The target is a DUF35 domain-containing protein from Pyrobaculum, and the sequence used here may be just one domain of it.

Target sequence: MFILVARCTKCGSEFELSESCPNGHPPPYALRVKLRDCEVRDFERFALLPSFVQQLVLTSIEVGEAEGQLLPILLRLRDYGVVVCN

The site is mostly helical, with a short stretch of strand and loop beside it, and our binder is a nanobody (VHH).

Starting nanobody: QVQLVESGGGLVQPGGSLRLSCVASGFTFSSSIFIYAGWFRQAPGKEREGLSLIDNGPRGTTSYSDSVKGRFTISRDNAKNTVYLQMNSLKPEDTAVYYCVAKLGGPLLDGLYWGQGTQVTVSS

Folding the sequences together gives this model.
């Protein structure tokens, strides 16, 4: 559904949150959210979000990835059935 | 001015098909302010229902409500500045006014824009 990974800000390597950069770079690391087979389901509620949020969510679904700071919004949209992922 | 004009509605028998068209003016689907297009419907005495959306991505990622998934298909033709709704296996419950919508961003045109609606009636 949503998969959380760490991304090294120096080299761009991605790894599990419990690990460190394989190239030896120290924290802090960026949080990334991976989206798998997600779609908007409740169009009425989705349309009420601020326009930039709607764009960020749609872009994240298209690309399959979002910045970590979008995670609270994504979790809420999932919990309310606005966005559904397999 | 942003305008959306629907066409293709009408009377059809249960099990039949219709294709709705929505021609946009005042913006293009290639514009950076275009976020998505979609279709809503409203039957008499019922709340407005969102049916489908197609985003601004190069592949045009689509989403559908459970009520129409598998029967309806949204598509977009950027050259004609038109979005379509192909409706198959129509049922009496699909009787409604169908609205095209477009979501735009940017400082001047931010908003959700609606067409005038087109009537679809599914009846014996």
């Amino acid at each position: 559904m949503f998969i959380l990974v760490a991304r090294c800000t120096k080299c761009g390597s991605e790894f599990e949150l419990s690990e460190s950069c394989p190239n030896g770079h120290p924290p802090p690391y960026a949080l990334r959210v991976k989206l798998r087979d997600c779609e908007v389901r409740d169009f009425e509620r989705f349309a009420l979000l601020p326009s930039f949020v709607q764009q960020l969510v749609l872009t994240s679904i298209e690309v399959g990835e979002a910045e970590g700071q979008l995670l609270p919004i994504l979790l809420r949209l999932r919990d309310y059935g606005v966005v559904v992922c397999n | 001015q942003v305008q959306l004009v629907e066409s293709g509605g009408g009377l059809v028998q249960p099990g039949g098909s219709l294709r709705l068209s929505c021609v946009a003016s005042g913006f293009t689907f290639s514009s950076s302010i275009f976020i998505y297009a979609g279709w809503f419907r409203q039957a008499p005495g019922k709340e407005r229902e969102g049916l489908s959306l197609i985003d601004n991505g190069p592949r045009g990622t689509t989403s559908y409500s459970d009520s129409v998934k598998g029967r309806f298909t949204i598509s977009r033709d950027n050259a004609k500045n038109t979005v379509y709704l192909q409706m198959n296996s129509l049922k009496p419950e699909d009787t409604a006014v169908y609205y095209c919508v477009a979501k735009l961003g940017g400082p001047l045109l931010d908003g959700l824009y609606w067409g005038q609606g087109t009537q679809v009636t599914v009846s014996s």

Numbering runs sequentially along each chain, without an antibody scheme. The target offers hydrophobic residues such as V40, F43, F46, F52 and L58, the polar S51, Q54, Q55 and T59, and the charged E39, R41, E44 and E62. Every structure and binding effect here is computed, and none is measured. Each mutant changes one binder residue in the reference, our best design so far, which at first is the starting nanobody.

K103, in CDR3, hydrogen-bonds to target S51 and rests against both it and Q54. Does K103L cost us anything in predicted binding?

Result: Yes, a great deal, and the mutant has no reliable pose. Leucine has neither lysine's charge nor its hydrogen-bonding tip, which suggests that the amino group matters.

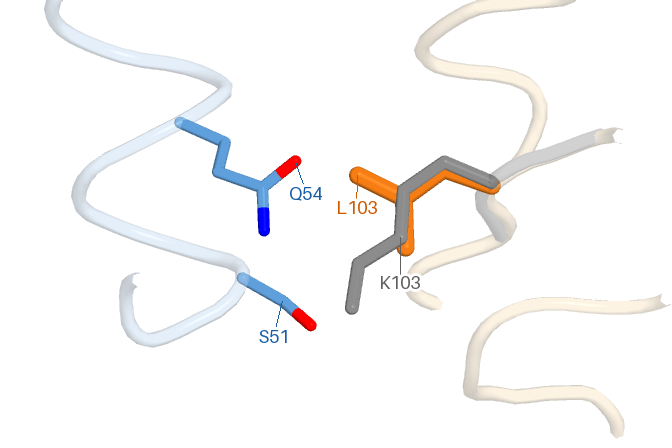
K103L laid onto the reference pose, with the old side chain gray, the new one orange, and target S51 and Q54 blue. Each close-up shows one of several predicted models, with close polar atoms joined by dashes; the text goes by what most predictions agree on, which may be fewer bonds.

I35, in CDR1, lies against target S51 and Q55. Could I35Y cost the binder some of its grip?

Result: Yes, the modelled grip loosens sharply, and the binder cannot be placed with confidence. A tyrosine ring may be too bulky so near the helix.

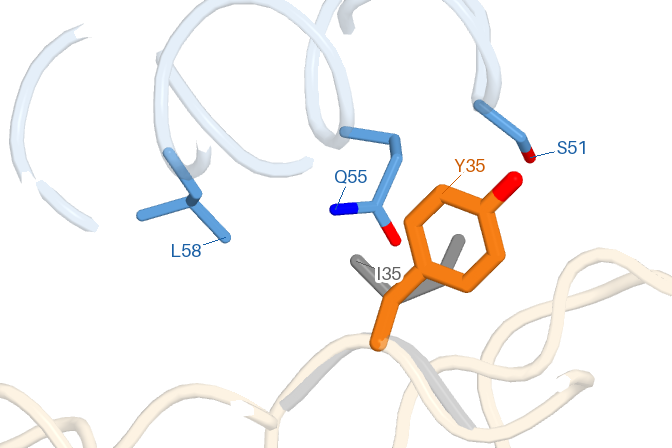
I35Y overlaid on the reference pose beside target S51, Q55 and L58.

N56, in CDR2, hydrogen-bonds to target Q55. Would the nanobody bind better or worse after N56F?

Result: Far worse, by prediction, with no dependable pose. Phenylalanine cannot make that bond, and its large nonpolar ring may suit this part of the loop poorly.

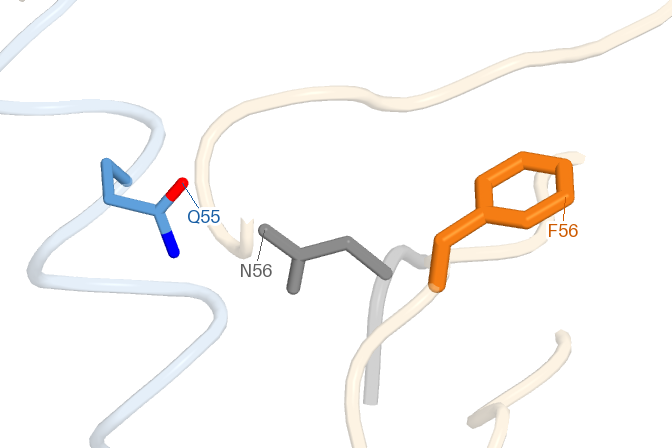
N56F overlaid on the reference pose beside target Q55.

L53, in CDR2, nestles against target F43, F46 and L58. Does the L53K mutant bind less well than the reference?

Result: Yes, it is predicted to bind much less well, and no convincing complex emerges. The likely problem is burying a charge against a hydrophobic patch.

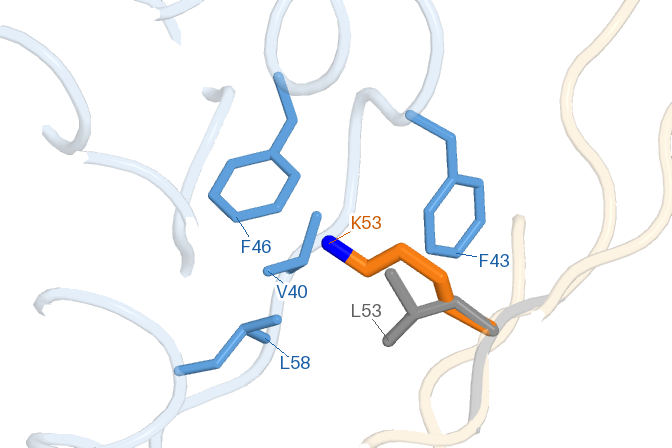
L53K overlaid on the reference pose among target V40, F43, F46 and L58.

Return to binder N56 and its hydrogen bond to target Q55. Does N56I cost us anything in binding?

Result: Yes, predicted binding falls, and the pose is uncertain. Two differently shaped hydrophobic residues have now lost ground here, suggesting a preference for a small polar one. The starting nanobody remains the reference.

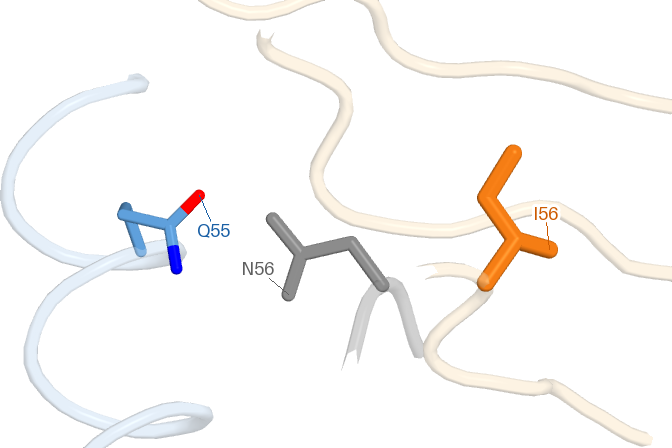
N56I overlaid on the reference pose next to target Q55.

Binder D55, in CDR2, touches target L58 and sits near the like charge of target E62. Could D55W cost the binder some of its grip?

Result: No, the predicted grip tightens, and this mutant becomes the reference. Tryptophan covers target L58, T59 and E62, and the backbone of binder G60 gains a hydrogen bond to E62. Relief of repulsion and added packing probably both help. Binder N56 loses its bond to target Q55, so that bond alone may not explain the N56 mutants.

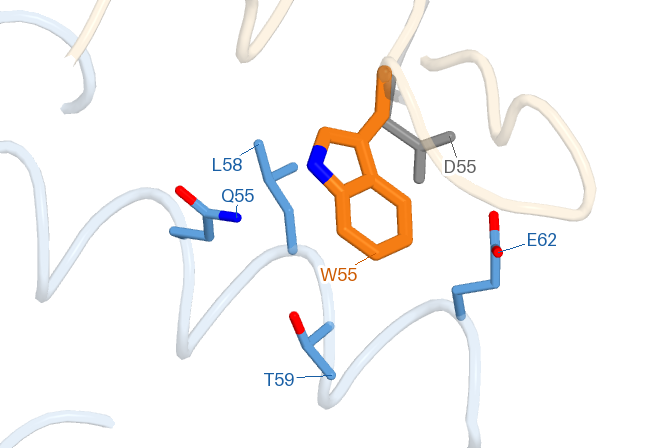
D55W with target Q55, L58, T59 and E62.

In this reference, binder I35 only grazes target S51, Q55 and L58. Would binding be better or worse after I35N?

Result: Neither, it is expected to be similar, and we keep I35. Asparagine just brushes target Q55. With so little contact to lose, a neutral residue of similar size seems acceptable.

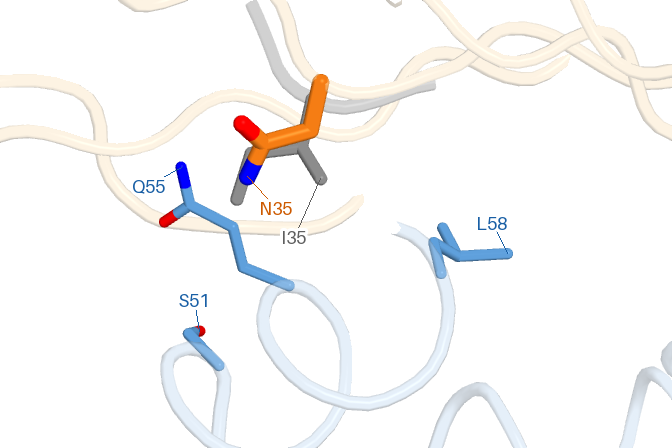
I35N with target S51, Q55 and L58.

Binder W55 lies across target L58, T59 and E62. Does the W55I mutant bind less well than the reference?

Result: No, about as well in the model, and W55 stays. Isoleucine still meets target L58 and E62, though binder L53, T61 and S63 lose packing against target F46, E62 and V40, respectively. Much of the earlier gain may therefore come from trading an acid for a hydrophobic residue.

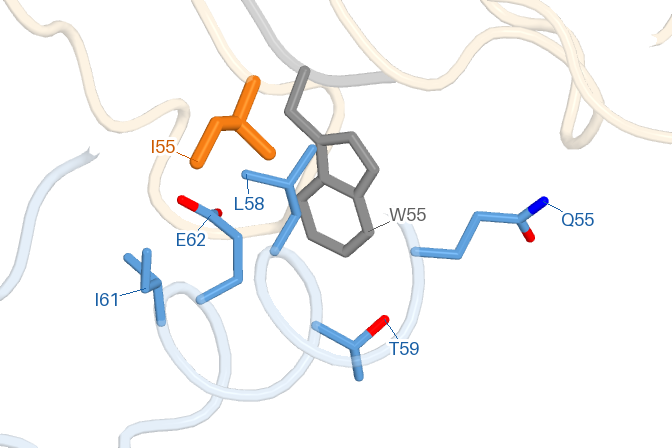
W55I with target Q55, L58, T59, I61 and E62.

G105, in CDR3, makes no consistent contact with the target. Does G105F cost us anything in binding?

Result: No, it gains predicted binding, and we carry it forward alongside D55W. The ring settles against target S51 and F52, plausibly using surface that glycine cannot reach. Elsewhere, the backbone of binder E49 gains a hydrogen bond to target E44, while binder S63 loses its packing with target V40.

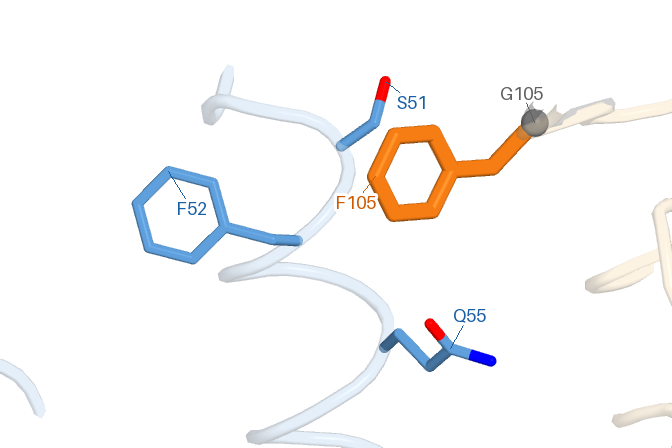
G105F with target S51, F52 and Q55.

G57, in CDR2, makes only glancing contact with target E62. Could G57R cost the binder some of its grip?

Result: Yes, the computed grip loosens. Arginine lies against target E62 and forms a salt bridge, but binder R59 and G60 lose their backbone hydrogen bonds to E62, as does binder E49 to target E44. The loop may need glycine's flexibility to present its backbone.

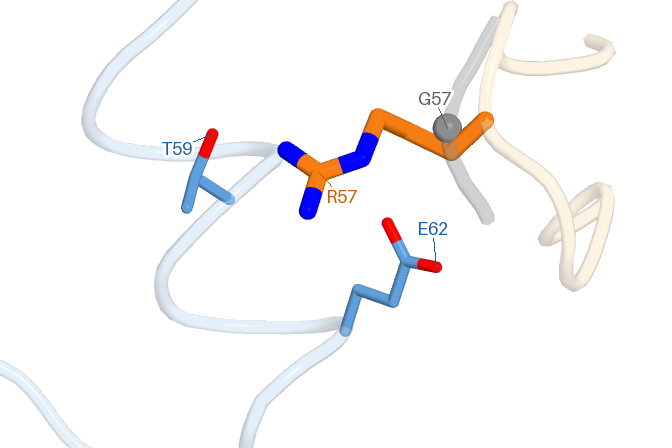
G57R with target T59 and E62.

Y36, in CDR1, presses on target F46 and L58 and hydrogen-bonds to target Q54. Would the nanobody bind better or worse after Y36T?

Result: Much worse, the prediction says, with no trustworthy pose. Threonine keeps a hydroxyl but probably lacks the reach to make that bond or replace the ring's packing.

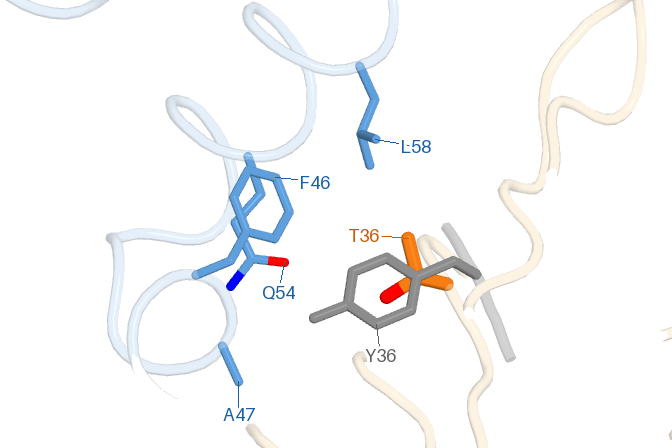
Y36T with target F46, A47, Q54 and L58.

Binder F105 rests on target S51 and F52. Does the F105D mutant bind less well than the reference?

Result: Yes, less well as modelled. Aspartate finds a hydrogen bond to target Q55, but the ring's packing goes, as do the bonds from binder D110 to target S51 and binder E49 to target E44. Nonpolar contact seems worth more here than the new bond.

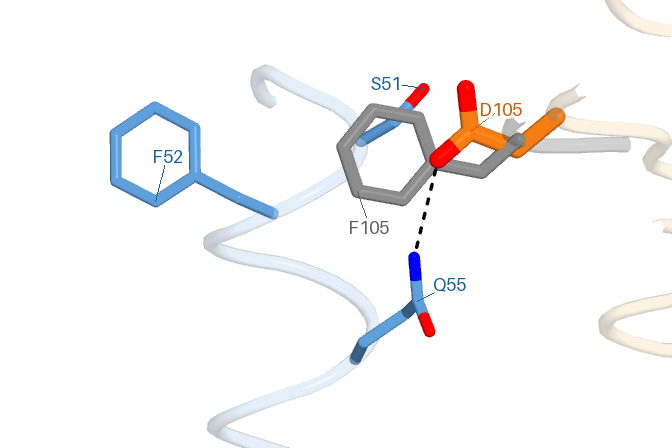
F105D with target S51, F52 and Q55.

Binder K103 still hydrogen-bonds to target S51 and lies along S51 and Q54. Does K103V cost us anything in binding?

Result: Yes, predicted binding drops steeply, leaving no well-defined pose. Like leucine, valine is shorter than lysine and nonpolar, which strengthens the case for a long side chain with a charged tip.

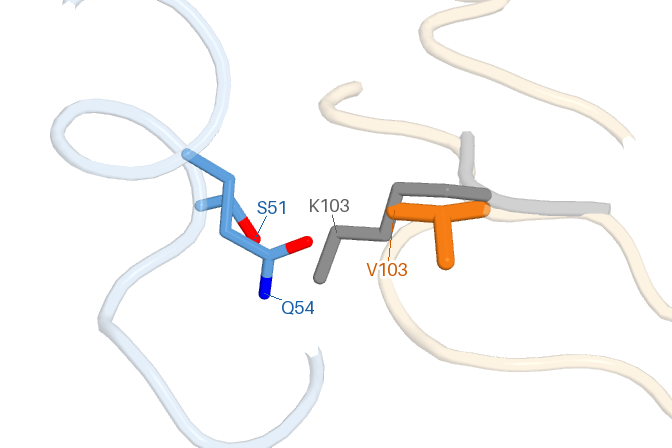
K103V overlaid on the reference pose beside target S51 and Q54.

D110, in CDR3, also hydrogen-bonds to target S51. Could D110A cost the binder some of its grip?

Result: Yes, the predicted grip loosens greatly. Alanine scarcely reaches S51, and the backbone bond from binder E49 to target E44 disappears. Target S51 appears to favor polar partners at both binder positions 103 and 110.

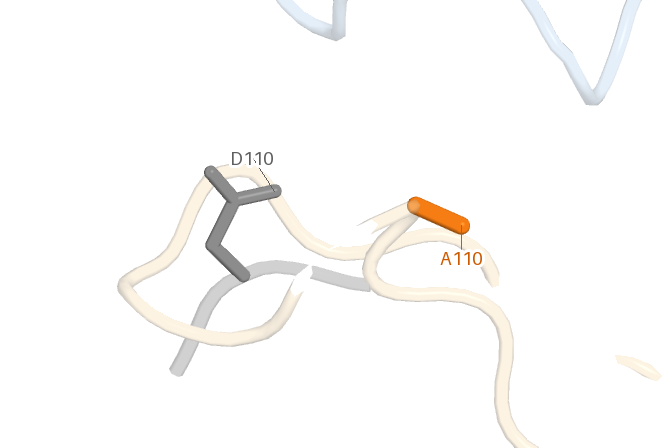
D110A, with the reference binder laid onto the mutant's pose and no target residue near enough to draw.

Consider binder W55 again, against target L58, T59 and E62. Would binding be better or worse after W55F?

Result: Better, by prediction, so the reference now carries F55 and F105. Phenylalanine touches the same three residues, while binder L53 and S63 gain packing with target V40 and binder E49 loses its bond to target E44. The smaller ring may let the binder seat more closely, though its own contacts do not explain the gain.

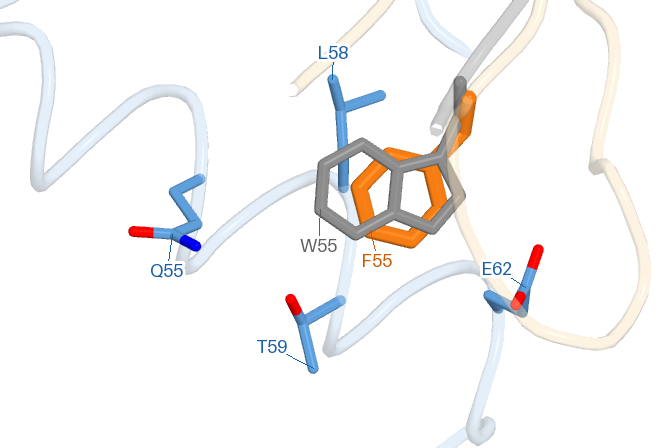
W55F with target Q55, L58, T59 and E62.

Binder T61, in CDR2, leans on target E62 and hydrogen-bonds to it through both side chain and backbone. Does the T61R mutant bind less well than the reference?

Result: Yes, it is computed to bind less well. Arginine bonds to the backbone of target C38 and I61 and keeps the packing and backbone bond with E62. However, the side-chain bond to E62 goes, and binder L53 loses contact with target V40. Accommodating the long, charged chain may disturb nearby packing.

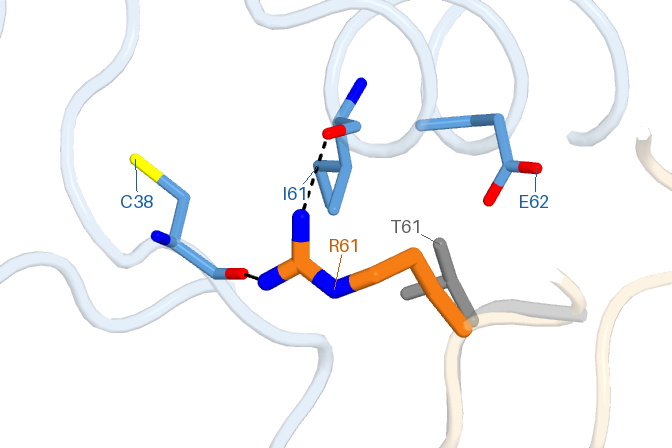
T61R with target C38, I61 and E62.

Binder G57 still only skims target E62. Does G57N cost us anything in binding?

Result: Yes, the predicted loss is large. Asparagine meets target E62 and binder F105 reaches target Q55, but binder R59 loses its backbone bond to E62, and binder L53 parts from target V40 and L58. Both mutations at 57 break that R59 bond, suggesting that a side chain here distorts the loop.

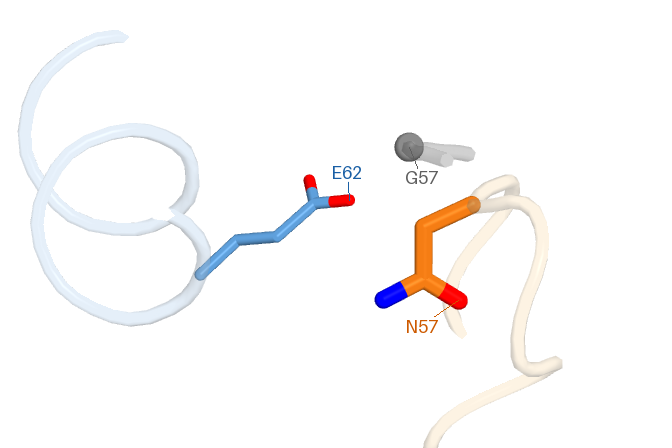
G57N with target E62.

Binder T61 has its packing and two hydrogen bonds with target E62. Could T61Y cost the binder some of its grip?

Result: No, the modelled grip stays about as before, and we keep T61. Tyrosine spreads over target E39, L58, I61 and E62, bonds to the backbone of target V40, and retains the backbone bond to E62. These contacts may offset the loss of threonine's side-chain bond and of binder S63's packing with V40.

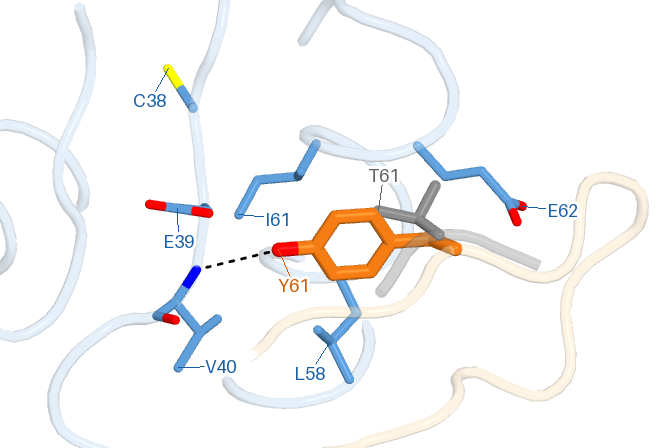
T61Y with target C38, E39, V40, L58, I61 and E62.

Binder I35 now rests against target Q55. Would the nanobody bind better or worse after I35E?

Result: Far worse, according to the prediction. Glutamate still touches Q55, but binder L53 and S63 lose their packing with target V40, and S63 also loses its bond to the V40 backbone. The local contact does not explain this. Since neutral asparagine is tolerated in an earlier reference, the charge is a plausible cause.

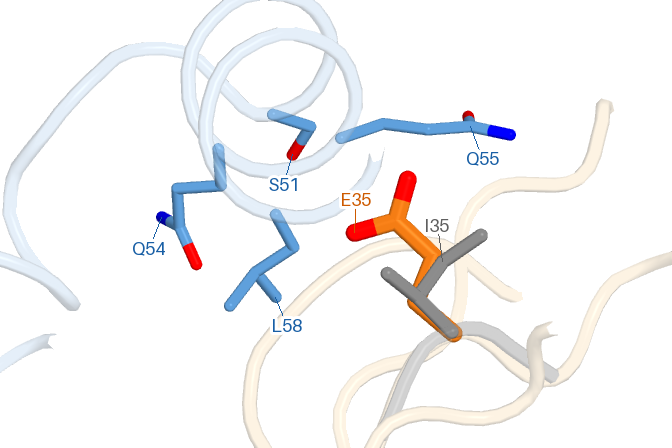
I35E with target S51, Q54, Q55 and L58.

The best design overall carries D55F, reached by way of tryptophan, and G105F. It is predicted to bind far better than the starting nanobody, and its interface is modelled with confidence.

Final nanobody: QVQLVESGGGLVQPGGSLRLSCVASGFTFSSSIFIYAGWFRQAPGKEREGLSLIFNGPRGTTSYSDSVKGRFTISRDNAKNTVYLQMNSLKPEDTAVYYCVAKLFGPLLDGLYWGQGTQVTVSS

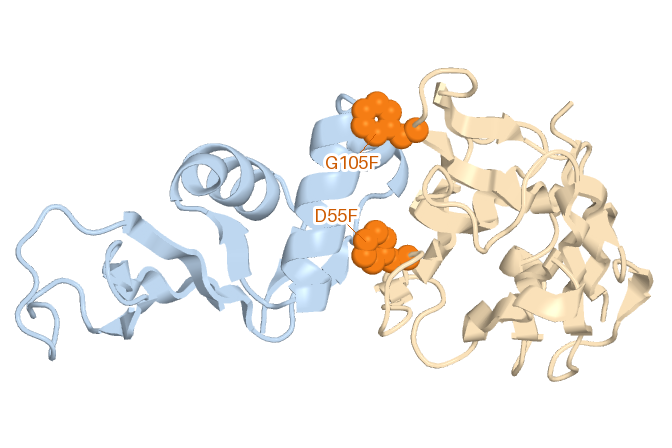
The final complex, with the target pale blue, the binder pale orange, and the side chains introduced by D55F and G105F as orange spheres.

So what does this target want from a binder? The predictions favor a hydrophobic center, with binder Y36 and L53 covering target V40, F43, F46 and L58, and Y36 also bonding to target Q54. They favor extending that packing with a hydrophobic residue at binder position 55, where phenylalanine does best of those tried, and with another phenylalanine at 105 against target S51 and F52.

Around that center, they favor binder K103 and D110 as partners for target S51, asparagine at binder position 56, and glycine at 57, which seems to let the backbone of binder residues 59 to 61 hold target E62. Binder position 61 accepts threonine or tyrosine, and 35 accepts the modest, neutral isoleucine or asparagine. The binder's framework also takes part through F40, S63 and salt bridges from D66 and K69 to target R41 and E39, though no mutant tests these.

The predictions argue against an acid at binder positions 35, 55 or 105, a positive charge at 53 or 61, and a bulky ring at 35. They also disfavor nonpolar replacements at 56, 103 or 110, shortening Y36, and adding a side chain at 57, where even a new salt bridge does not appear to repay the contacts lost around it.